User: The target is a carboxylesterase family protein from Microbacterium.

Target sequence: MEARRQQAAGSSPLGGAPGFQFAVDAGSLPRSPHEVLAGADVPLLIGSNTDEYRLWFPPAALARISEMKLLLGRLALRIPRRAVAAYRSAFPGATTGEIFGQLATDIMLRGPLTTLARARTAPTYVYEFAWRSPVRDLRAAHALELGFVFDRLGDPEAKRLAGAEAPQGLADEMHSAWVSFIKTGDPGWPVFGAERTTRLFDTDSATVPQRRTDALDLLP

Starting minibinder: DEDEDFEEFLRIFEELAGEGSDDSADFFRSFFRSRPFRILLSIVYGPDEGEERLERLFRVLDRAR

This is the structural model for those sequences.
């Protein structure tokens, strides 16, 4: 398998992990995945979950993020003050910990994948998984999409993240899109392109311009 | 509690890595070893505990091979 199946440091563990499904040939591994994938001429399906950080940092830990910790994180990651202001505007009512989490999501995943998608000339398809799990207030956390992509919402690990009432219709939609991409190189929505077209997966999925780019584009 | 939530994260990640290819495990090592993620953990848990939690995560990834 698997030029279309996806990659080493750039590989998803299940072919569908958030933002890290890459089509990578064997000769590209000596360099960073972003450098390799930017130049590759094969189609790429890549994306992220709206609230990736919620798997990495539990709510109790986020609740203890003070303004001092946010400031220290901002300085250490070279994030300008205006970016924090833009994230606060993009997430009205969010706590300091939630703003930290959204910054973490974009620094770790959505920012790098966006840089990659903008650099590529080959067909590149970008999604955002936005369905919010009620389980332990995970929301659209890291790894939530995997049960949908593989159509395995019944599995114990999928239920641990998504709960017993995860929408099967969304799983059918996502699974079909991934199968179509694997078979044809086209998942069924337009390439990212100059308009930064993105498939937003939720109970009522939509194809929209990439969300929150005013905030995202301020990150280093 | 916070430790229990992190243990659940480790358990979830062990299952995900165990189902993946060797390339997927290497990807997660690069992701979690990156300087930005280390900074994020250090901010959340403090520098000493952040490094300790990171080491536990790597042990999980190593077992999944």
């Amino acid at each position: 398998m698997e030029a279309r199946r996806q990659q080493a440091a750039g590989s998803s563990p299940l072919g569908g992990a958030p933002g890290f499904q890459f089509a990578v040939d064997a000769g590209s591994l000596p360099r960073s995945p972003h450098e390799v994938l930017a130049g590759a001429d094969v189609p790429l399906l890549i994306g992220s979950n709206t609230d990736e950080y919620r798997l990495w940092f539990p709510p109790a830990a986020l609740a203890r993020i003070s303004e001092m910790k946010l400031l220290l994180g901002r300085l250490a990651l070279r994030i300008p003050r205006r970016a924090v202001a833009a994230y606060r505007s993009a997430f009205p009512g969010a706590t300091t910990g939630e703003i930290f989490g959204q910054l973490a999501t974009d620094i770790m995943l959505r920012g790098p994948l966006t840089t990659l998608a903008r650099a590529r000339t080959a067909p590149t398809y970008v999604y955002e998984f936005a369905w919010r799990s009620p389980v332990r207030d995970l929301r659209a956390a890291h790894a939530l999409e995997l049960g949908f992509v593989f159509d395995r919402l019944g599995d114990p690990e999928a239920k641990r993240l998504a709960g017993a009432e995860a929408p099967q219709g969304l799983a059918d939609e996502m699974h079909s899109a991934w199968v179509s991409f694997i078979k044809t190189g086209d998942p069924g929505w337009p390439v990212f392109g100059a308009e930064r077209t993105t498939r937003l997966f939720d109970t009522d999925s939509a194809t929209v311009p990439q969300r929150r780019t005013d905030a995202l584009d301020l990150l280093p | 509690d916070e430790d229990e939530d992190f243990e659940e994260f480790l358990r979830i990640f062990e299952e995900l890595a165990g189902e993946g290819s060797d390339d997927s495990a290497d990807f997660f090592r690069s992701f979690f070893r990156s300087r930005p993620f280390r900074i994020l953990l250090s901010i959340v848990y403090g520098p000493d505990e952040g490094e300790e939690r990171l080491e536990r995560l790597f042990r999980v990834l190593d077992r999944a091979r």

Expert: All structures and binding outcomes here are computer predictions, based on how a model rates the interface, not measurements.

User: The first round is L41F. Binder Leu41, in helix 3, only grazes target Phe57. What happens?

Expert: Predicted affinity increases, and this design becomes the reference, the basis for further changes. The pose shifts and Phe41 packs against target Phe57, probably because the larger ring reaches a surface that leucine hardly could.

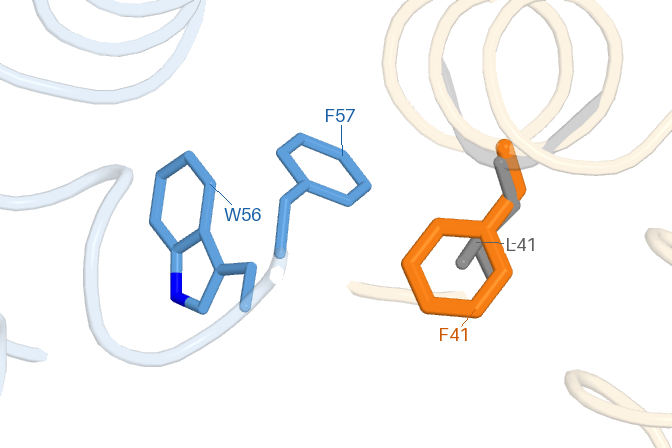
L41F beside target Trp56 and Phe57, with the old side chain gray, the new one orange and target residues blue. The close-ups each come from a single predicted structure, whose polar contacts are dashed; some don't hold up in repeat predictions, and the text doesn't count them.

User: What about F37H? Binder Phe37, also in helix 3, rests on target Trp56 and Met108.

Expert: Predicted affinity decreases sharply, so the reference stays. No reliable pose emerges, but the smaller, more polar histidine likely suits this hydrophobic patch poorly.

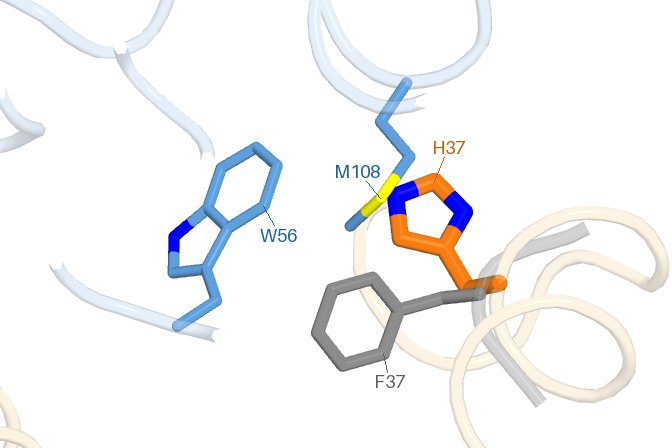
F37H with target Trp56 and Met108.

User: Next is L16Q+F28Y. Binder Leu16 in helix 1 contacts target Leu146, and Phe28 in helix 2 contacts target Pro18.

Expert: The score is about level, and neither change is kept. In a shifted pose, Gln16 brushes target Leu14, Ala143 and Leu146, while Tyr28 settles on target Leu14. Neither original contact seems essential.

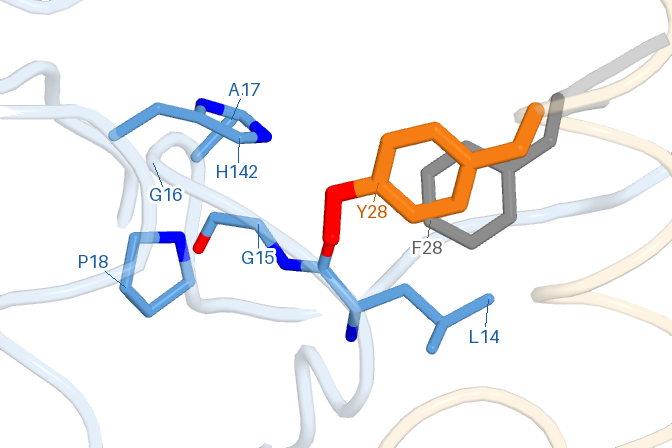
F28Y near target Leu14, Pro18 and His142.

User: And V44I? Binder Val44, in helix 3, sits against target Phe57 and Phe100.

Expert: It is inferior by the score and is dropped. Ile44 keeps both partners and adds target Ala61, Leu62 and Ile65, with further contacts appearing elsewhere as the binder moves. Those gains don't explain the loss; perhaps the extra bulk forces a poorer overall fit.

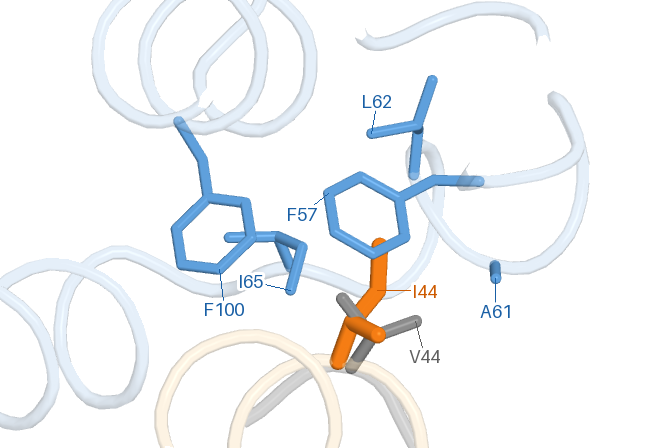
V44I among target Phe57, Ala61, Leu62, Ile65 and Phe100.

User: How does F9L+F27L fare? Binder Phe9 in helix 1 lies on target Leu55 and Trp56, and Phe27 in helix 2 on target Pro33.

Expert: Predicted affinity hardly moves, and the reference stands. The pose shifts, with Leu9 holding the same partners and Leu27 only skimming target Pro33. A smaller hydrophobic side chain may suffice at position 9.

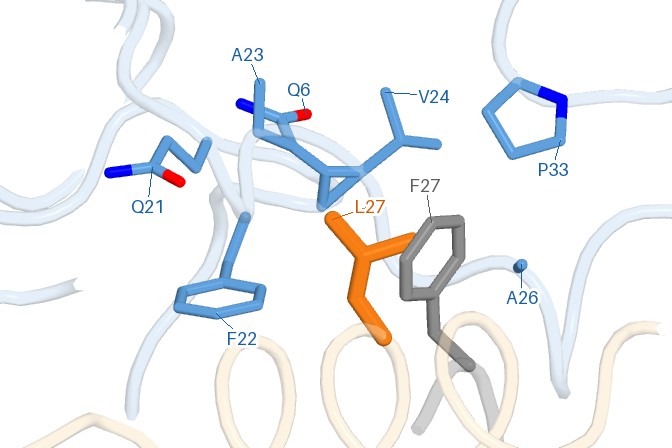
F27L near target Phe22 and Pro33.

User: What does E2D do? Binder Glu2, early in helix 1, forms a salt bridge with target Arg64.

Expert: It roughly ties by the score and is not adopted. Asp2 keeps the bridge, suggesting that either acidic side chain is long enough.

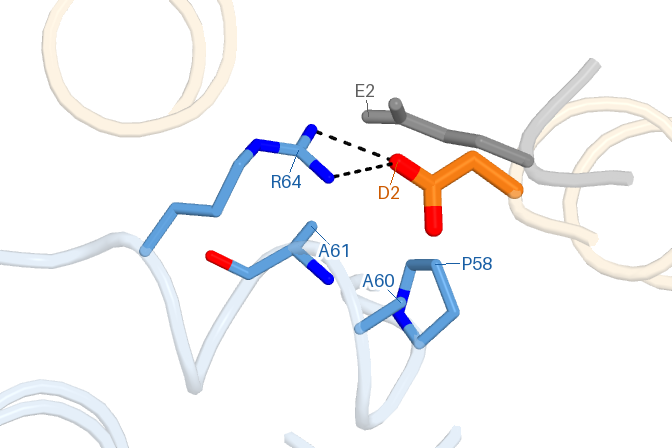
E2D with target Ala61 and Arg64.

User: Now F27D+F31M, in helix 2. Binder Phe27 touches target Pro33, and Phe31 nestles against target Trp56, Met108 and Leu109.

Expert: Predicted stability is about the same, so the reference remains. The binder repositions, Asp27 has no lasting contact, and Met31 retains only target Met108. The lost packing apparently contributes little.

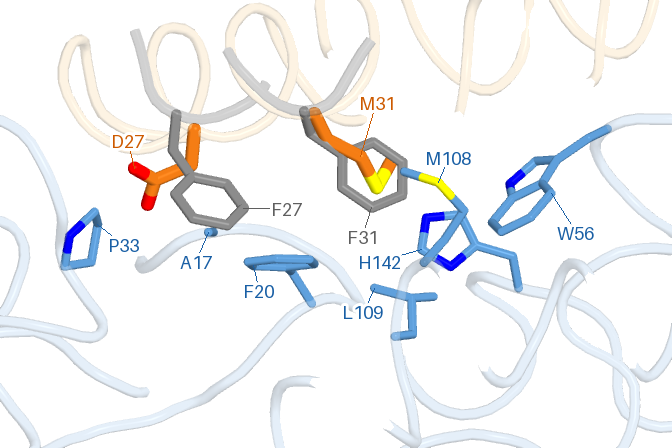
F27D+F31M with target Pro33, Trp56, Met108 and Leu109.

User: What about G20S+I43M? Binder Gly20 is in a loop with no steady partner, while Ile43 in helix 3 meets target Lys69, Leu72, Gly73 and Phe100.

Expert: The pair is predicted to destabilize the complex and is discarded. The pose shifts, and Ser20 remains unengaged. Met43 packs against target Gly73 and Phe100 and makes a backbone hydrogen bond to Lys69, but loses packing with Lys69 and Leu72. Flexible methionine may fill this site less well, though losing the loop glycine could also matter.

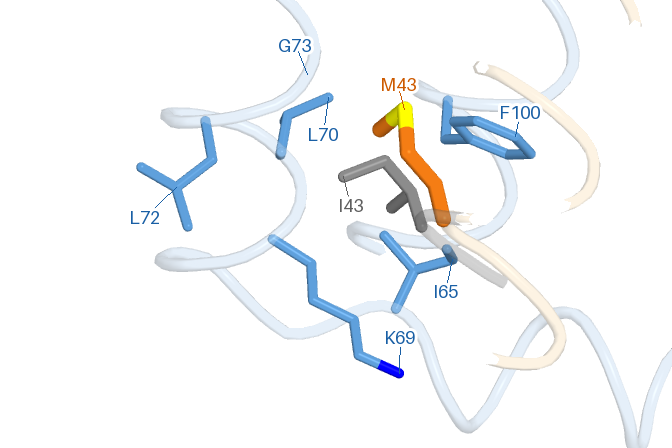
I43M among target Lys69, Leu72, Gly73 and Phe100.

User: And L16F+I43A+V44A? Binder Leu16 contacts target Leu146, Ile43 the target patch around Leu72 and Phe100, and Val44 target Phe57 and Phe100.

Expert: This variant is far inferior by the score and is set aside. It has no dependable pose. Two alanines probably remove much of helix 3's packing, but the bulkier Phe16 may share the blame.

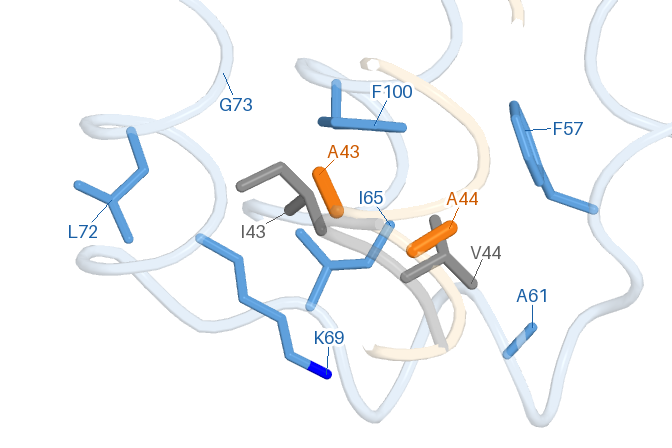
I43A+V44A with target Phe57, Lys69, Leu72 and Phe100.

User: How about F31L alone, where binder Phe31 contacts target Trp56, Met108 and Leu109?

Expert: Predicted affinity is essentially unchanged, and Phe31 stays. Like methionine, leucine keeps only target Met108, so an aromatic ring seems optional here.

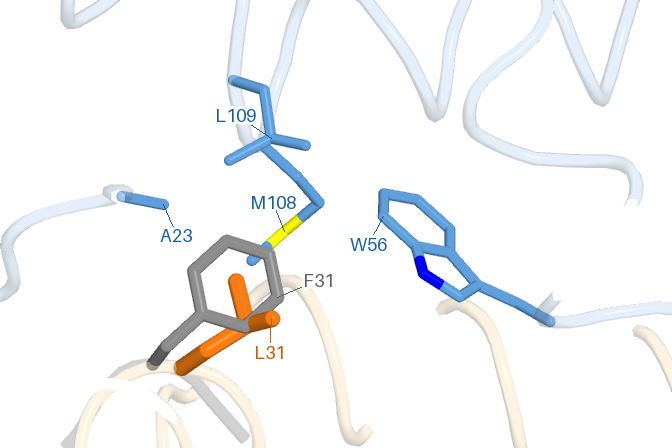
F31L beside target Trp56, Met108 and Leu109.

User: Next is I12V+F28A. Binder Ile12 in helix 1 touches target Leu55 and Leu161, and Phe28 leans on target Pro18.

Expert: The pair is predicted to stabilize the complex and joins the reference. Val12 keeps both partners, while Ala28 just brushes target Gly15 and Gly16. Less bulk may ease the fit, but the contacts show no clear cause, and neither change is tested alone.

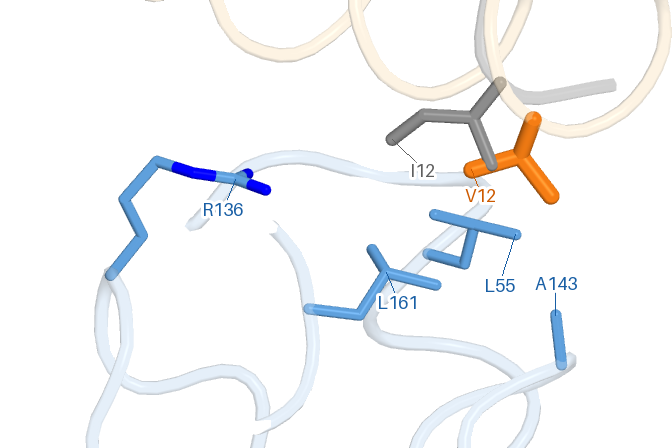
I12V with target Leu55 and Leu161.

User: What of F13E+S30R+F58L? Binder Phe13 in helix 1 rests on target His142. Binder Ser30 in helix 2 and Phe58 in helix 4 have no consistent target contact.

Expert: Predicted affinity increases greatly, and all three enter the reference. The pose shifts, Glu13 lightly touches target Leu55 and His142, and the other two remain unengaged. Binder Glu15 stops packing against target Glu157, which might ease repulsion between like charges. That is only an inference, and no single change can take the credit.

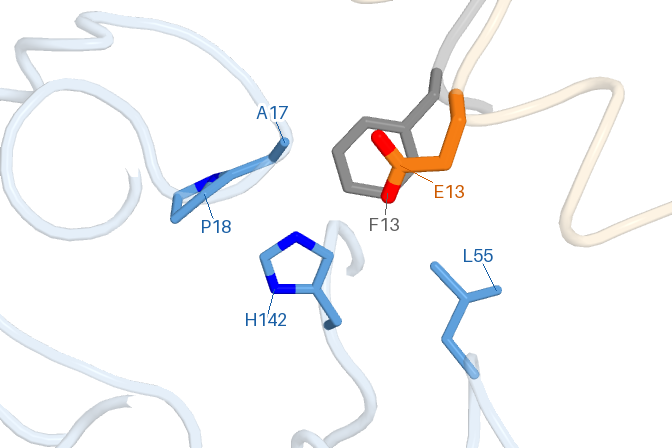
F13E near target Leu55 and His142.

User: Now F6L+I43F. Binder Phe6 in helix 1 grazes target Pro58. Ile43 sits among target Lys69, Leu72, Gly73 and Phe100, with a backbone hydrogen bond to Lys69.

Expert: These changes are predicted to destabilize the complex severely and are not kept. The binder cannot be placed with confidence. A rigid ring may be too large at position 43, although an effect of Leu6 cannot be excluded.

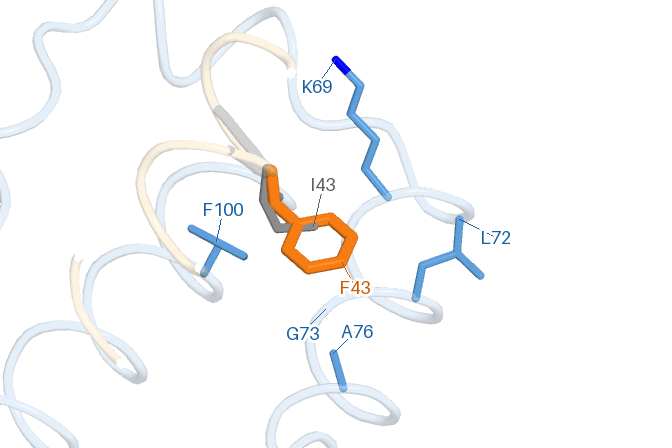
I43F among target Lys69, Leu72, Gly73 and Phe100.

User: And E2D+D5G+F32Y? Binder Glu2 and Asp5 in helix 1 both touch target Pro58, and form salt bridges with target Arg64 and Arg136 respectively. Binder Phe32 in helix 2 skims target Trp56.

Expert: The score is comparable, leaving the reference in place. Asp2 keeps its bridge and touches target Ala61, Gly5 loses its bridge, and Tyr32 grazes target Trp56 and His142. Binder Ile43 loses its hydrogen bond, but new packing by binder Leu40 and Tyr45 on target Phe57 may compensate.

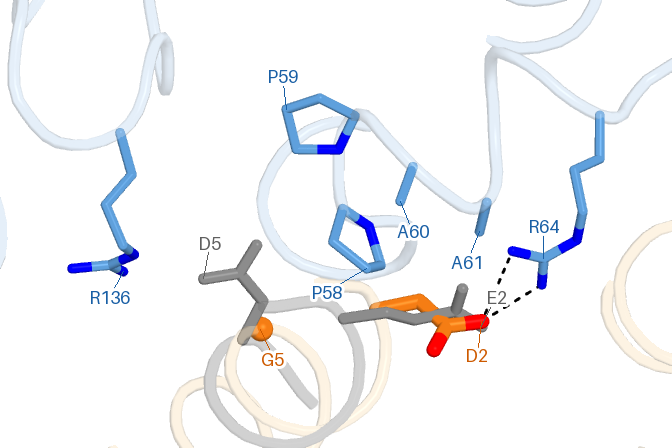
E2D+D5G with target Pro58, Arg64 and Arg136.

User: How does F32Y+F37W+Y45F do? Binder Phe32 skims target Trp56, and Phe37 lies on target Trp56 and Met108. Binder Tyr45 in helix 3 lightly touches target Trp56, Phe57, Pro58 and Ala61.

Expert: Predicted affinity holds steady, and none is adopted. In a shifted pose, Tyr32 brushes target His142, Trp37 keeps both partners, and Phe45 packs against target Phe57, Pro58 and Ala61. Helix 1 trades some contacts for others, so gains and losses may cancel.

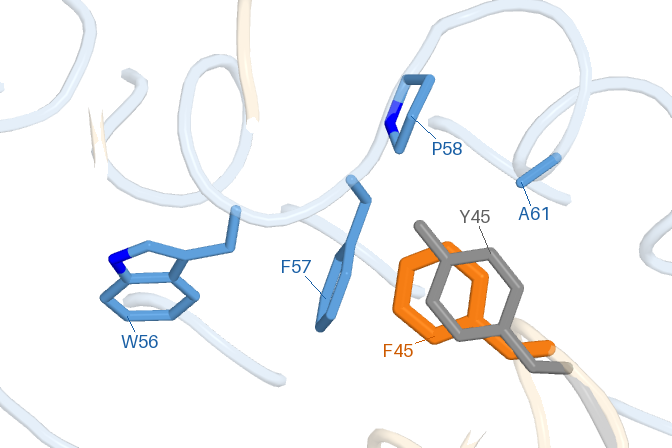
Y45F with target Trp56, Phe57, Pro58 and Ala61.

User: What about F37W by itself, replacing the binder ring that meets target Trp56 and Met108?

Expert: It is neither superior nor inferior by the score, so Phe37 stays. Trp37 contacts the same pair. Given the histidine result, this site seems to favor a large, mostly nonpolar ring.

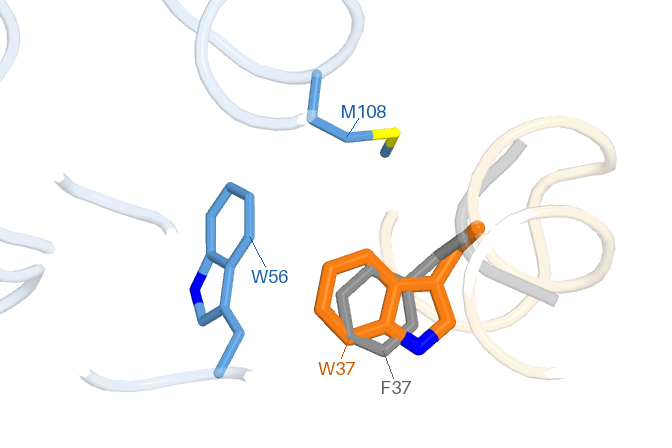
F37W beside target Trp56 and Met108.

User: Next is E2P+L40Q+F41Q. Binder Glu2 touches target Pro58 and bridges to Arg64. In helix 3, binder Leu40 contacts target Phe100, Ala104 and Met108, and Phe41 contacts target Phe57.

Expert: Predicted affinity decreases steeply, and the reference is retained. No trustworthy pose results. Polar glutamines likely suit this hydrophobic surface poorly, though proline also removes the charge needed for the salt bridge.

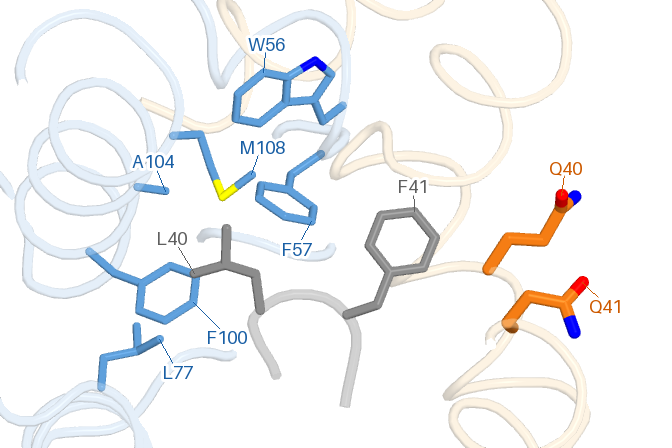
L40Q+F41Q laid onto the reference pose, with target Phe57, Phe100, Ala104 and Met108.

User: Which design is best overall, and what does this target want from a binder?

Expert: The best carries I12V+F13E+F28A+S30R+L41F+F58L. It is far superior to the start by the score, with a confidently predicted interface.

Final sequence: DEDEDFEEFLRVEEELAGEGSDDSADFARRFFRSRPFRILFSIVYGPDEGEERLERLLRVLDRAR

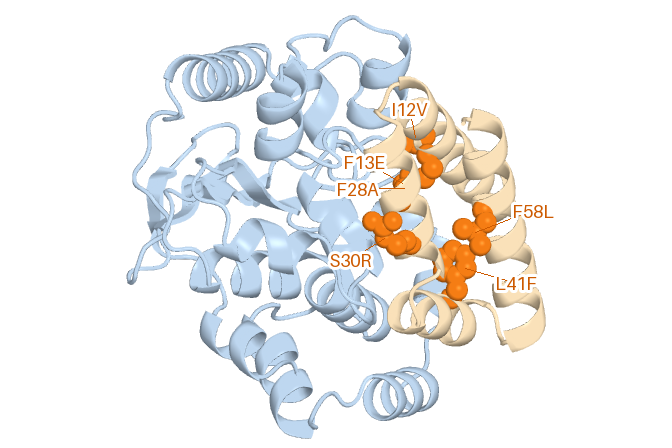
The whole final complex, with the target pale blue, the binder pale orange and side chains that differ from the start as orange spheres.

The predictions favor a hydrophobic face on binder helix 3, set against target Trp56, Phe57, Leu72, Phe100 and Met108. That means phenylalanine or tryptophan at binder position 37, phenylalanine at 41 and compact valine at 44. Leucine at 40 and isoleucine at 43 also look important, though that evidence comes from combined changes.

On helix 1, nonpolar residues at 9 and 12 cover target Leu55, Trp56 and Leu161. Acidic residues at 2, 5, 8 and 15 pair with target Arg64, Arg136 and Arg160, although the bridge from position 5 appears dispensable. Helix 2 is more forgiving and needs no ring at 27 or 31. I12V+F28A and F13E+S30R+F58L are favored as sets.

The predictions argue against histidine at 37, isoleucine at 44, and combinations that make 40 and 41 polar, shrink 43 and 44 to alanine, or put methionine or phenylalanine at 43. They favor nonpolar side chains of the right size on helix 3 over simply adding contacts.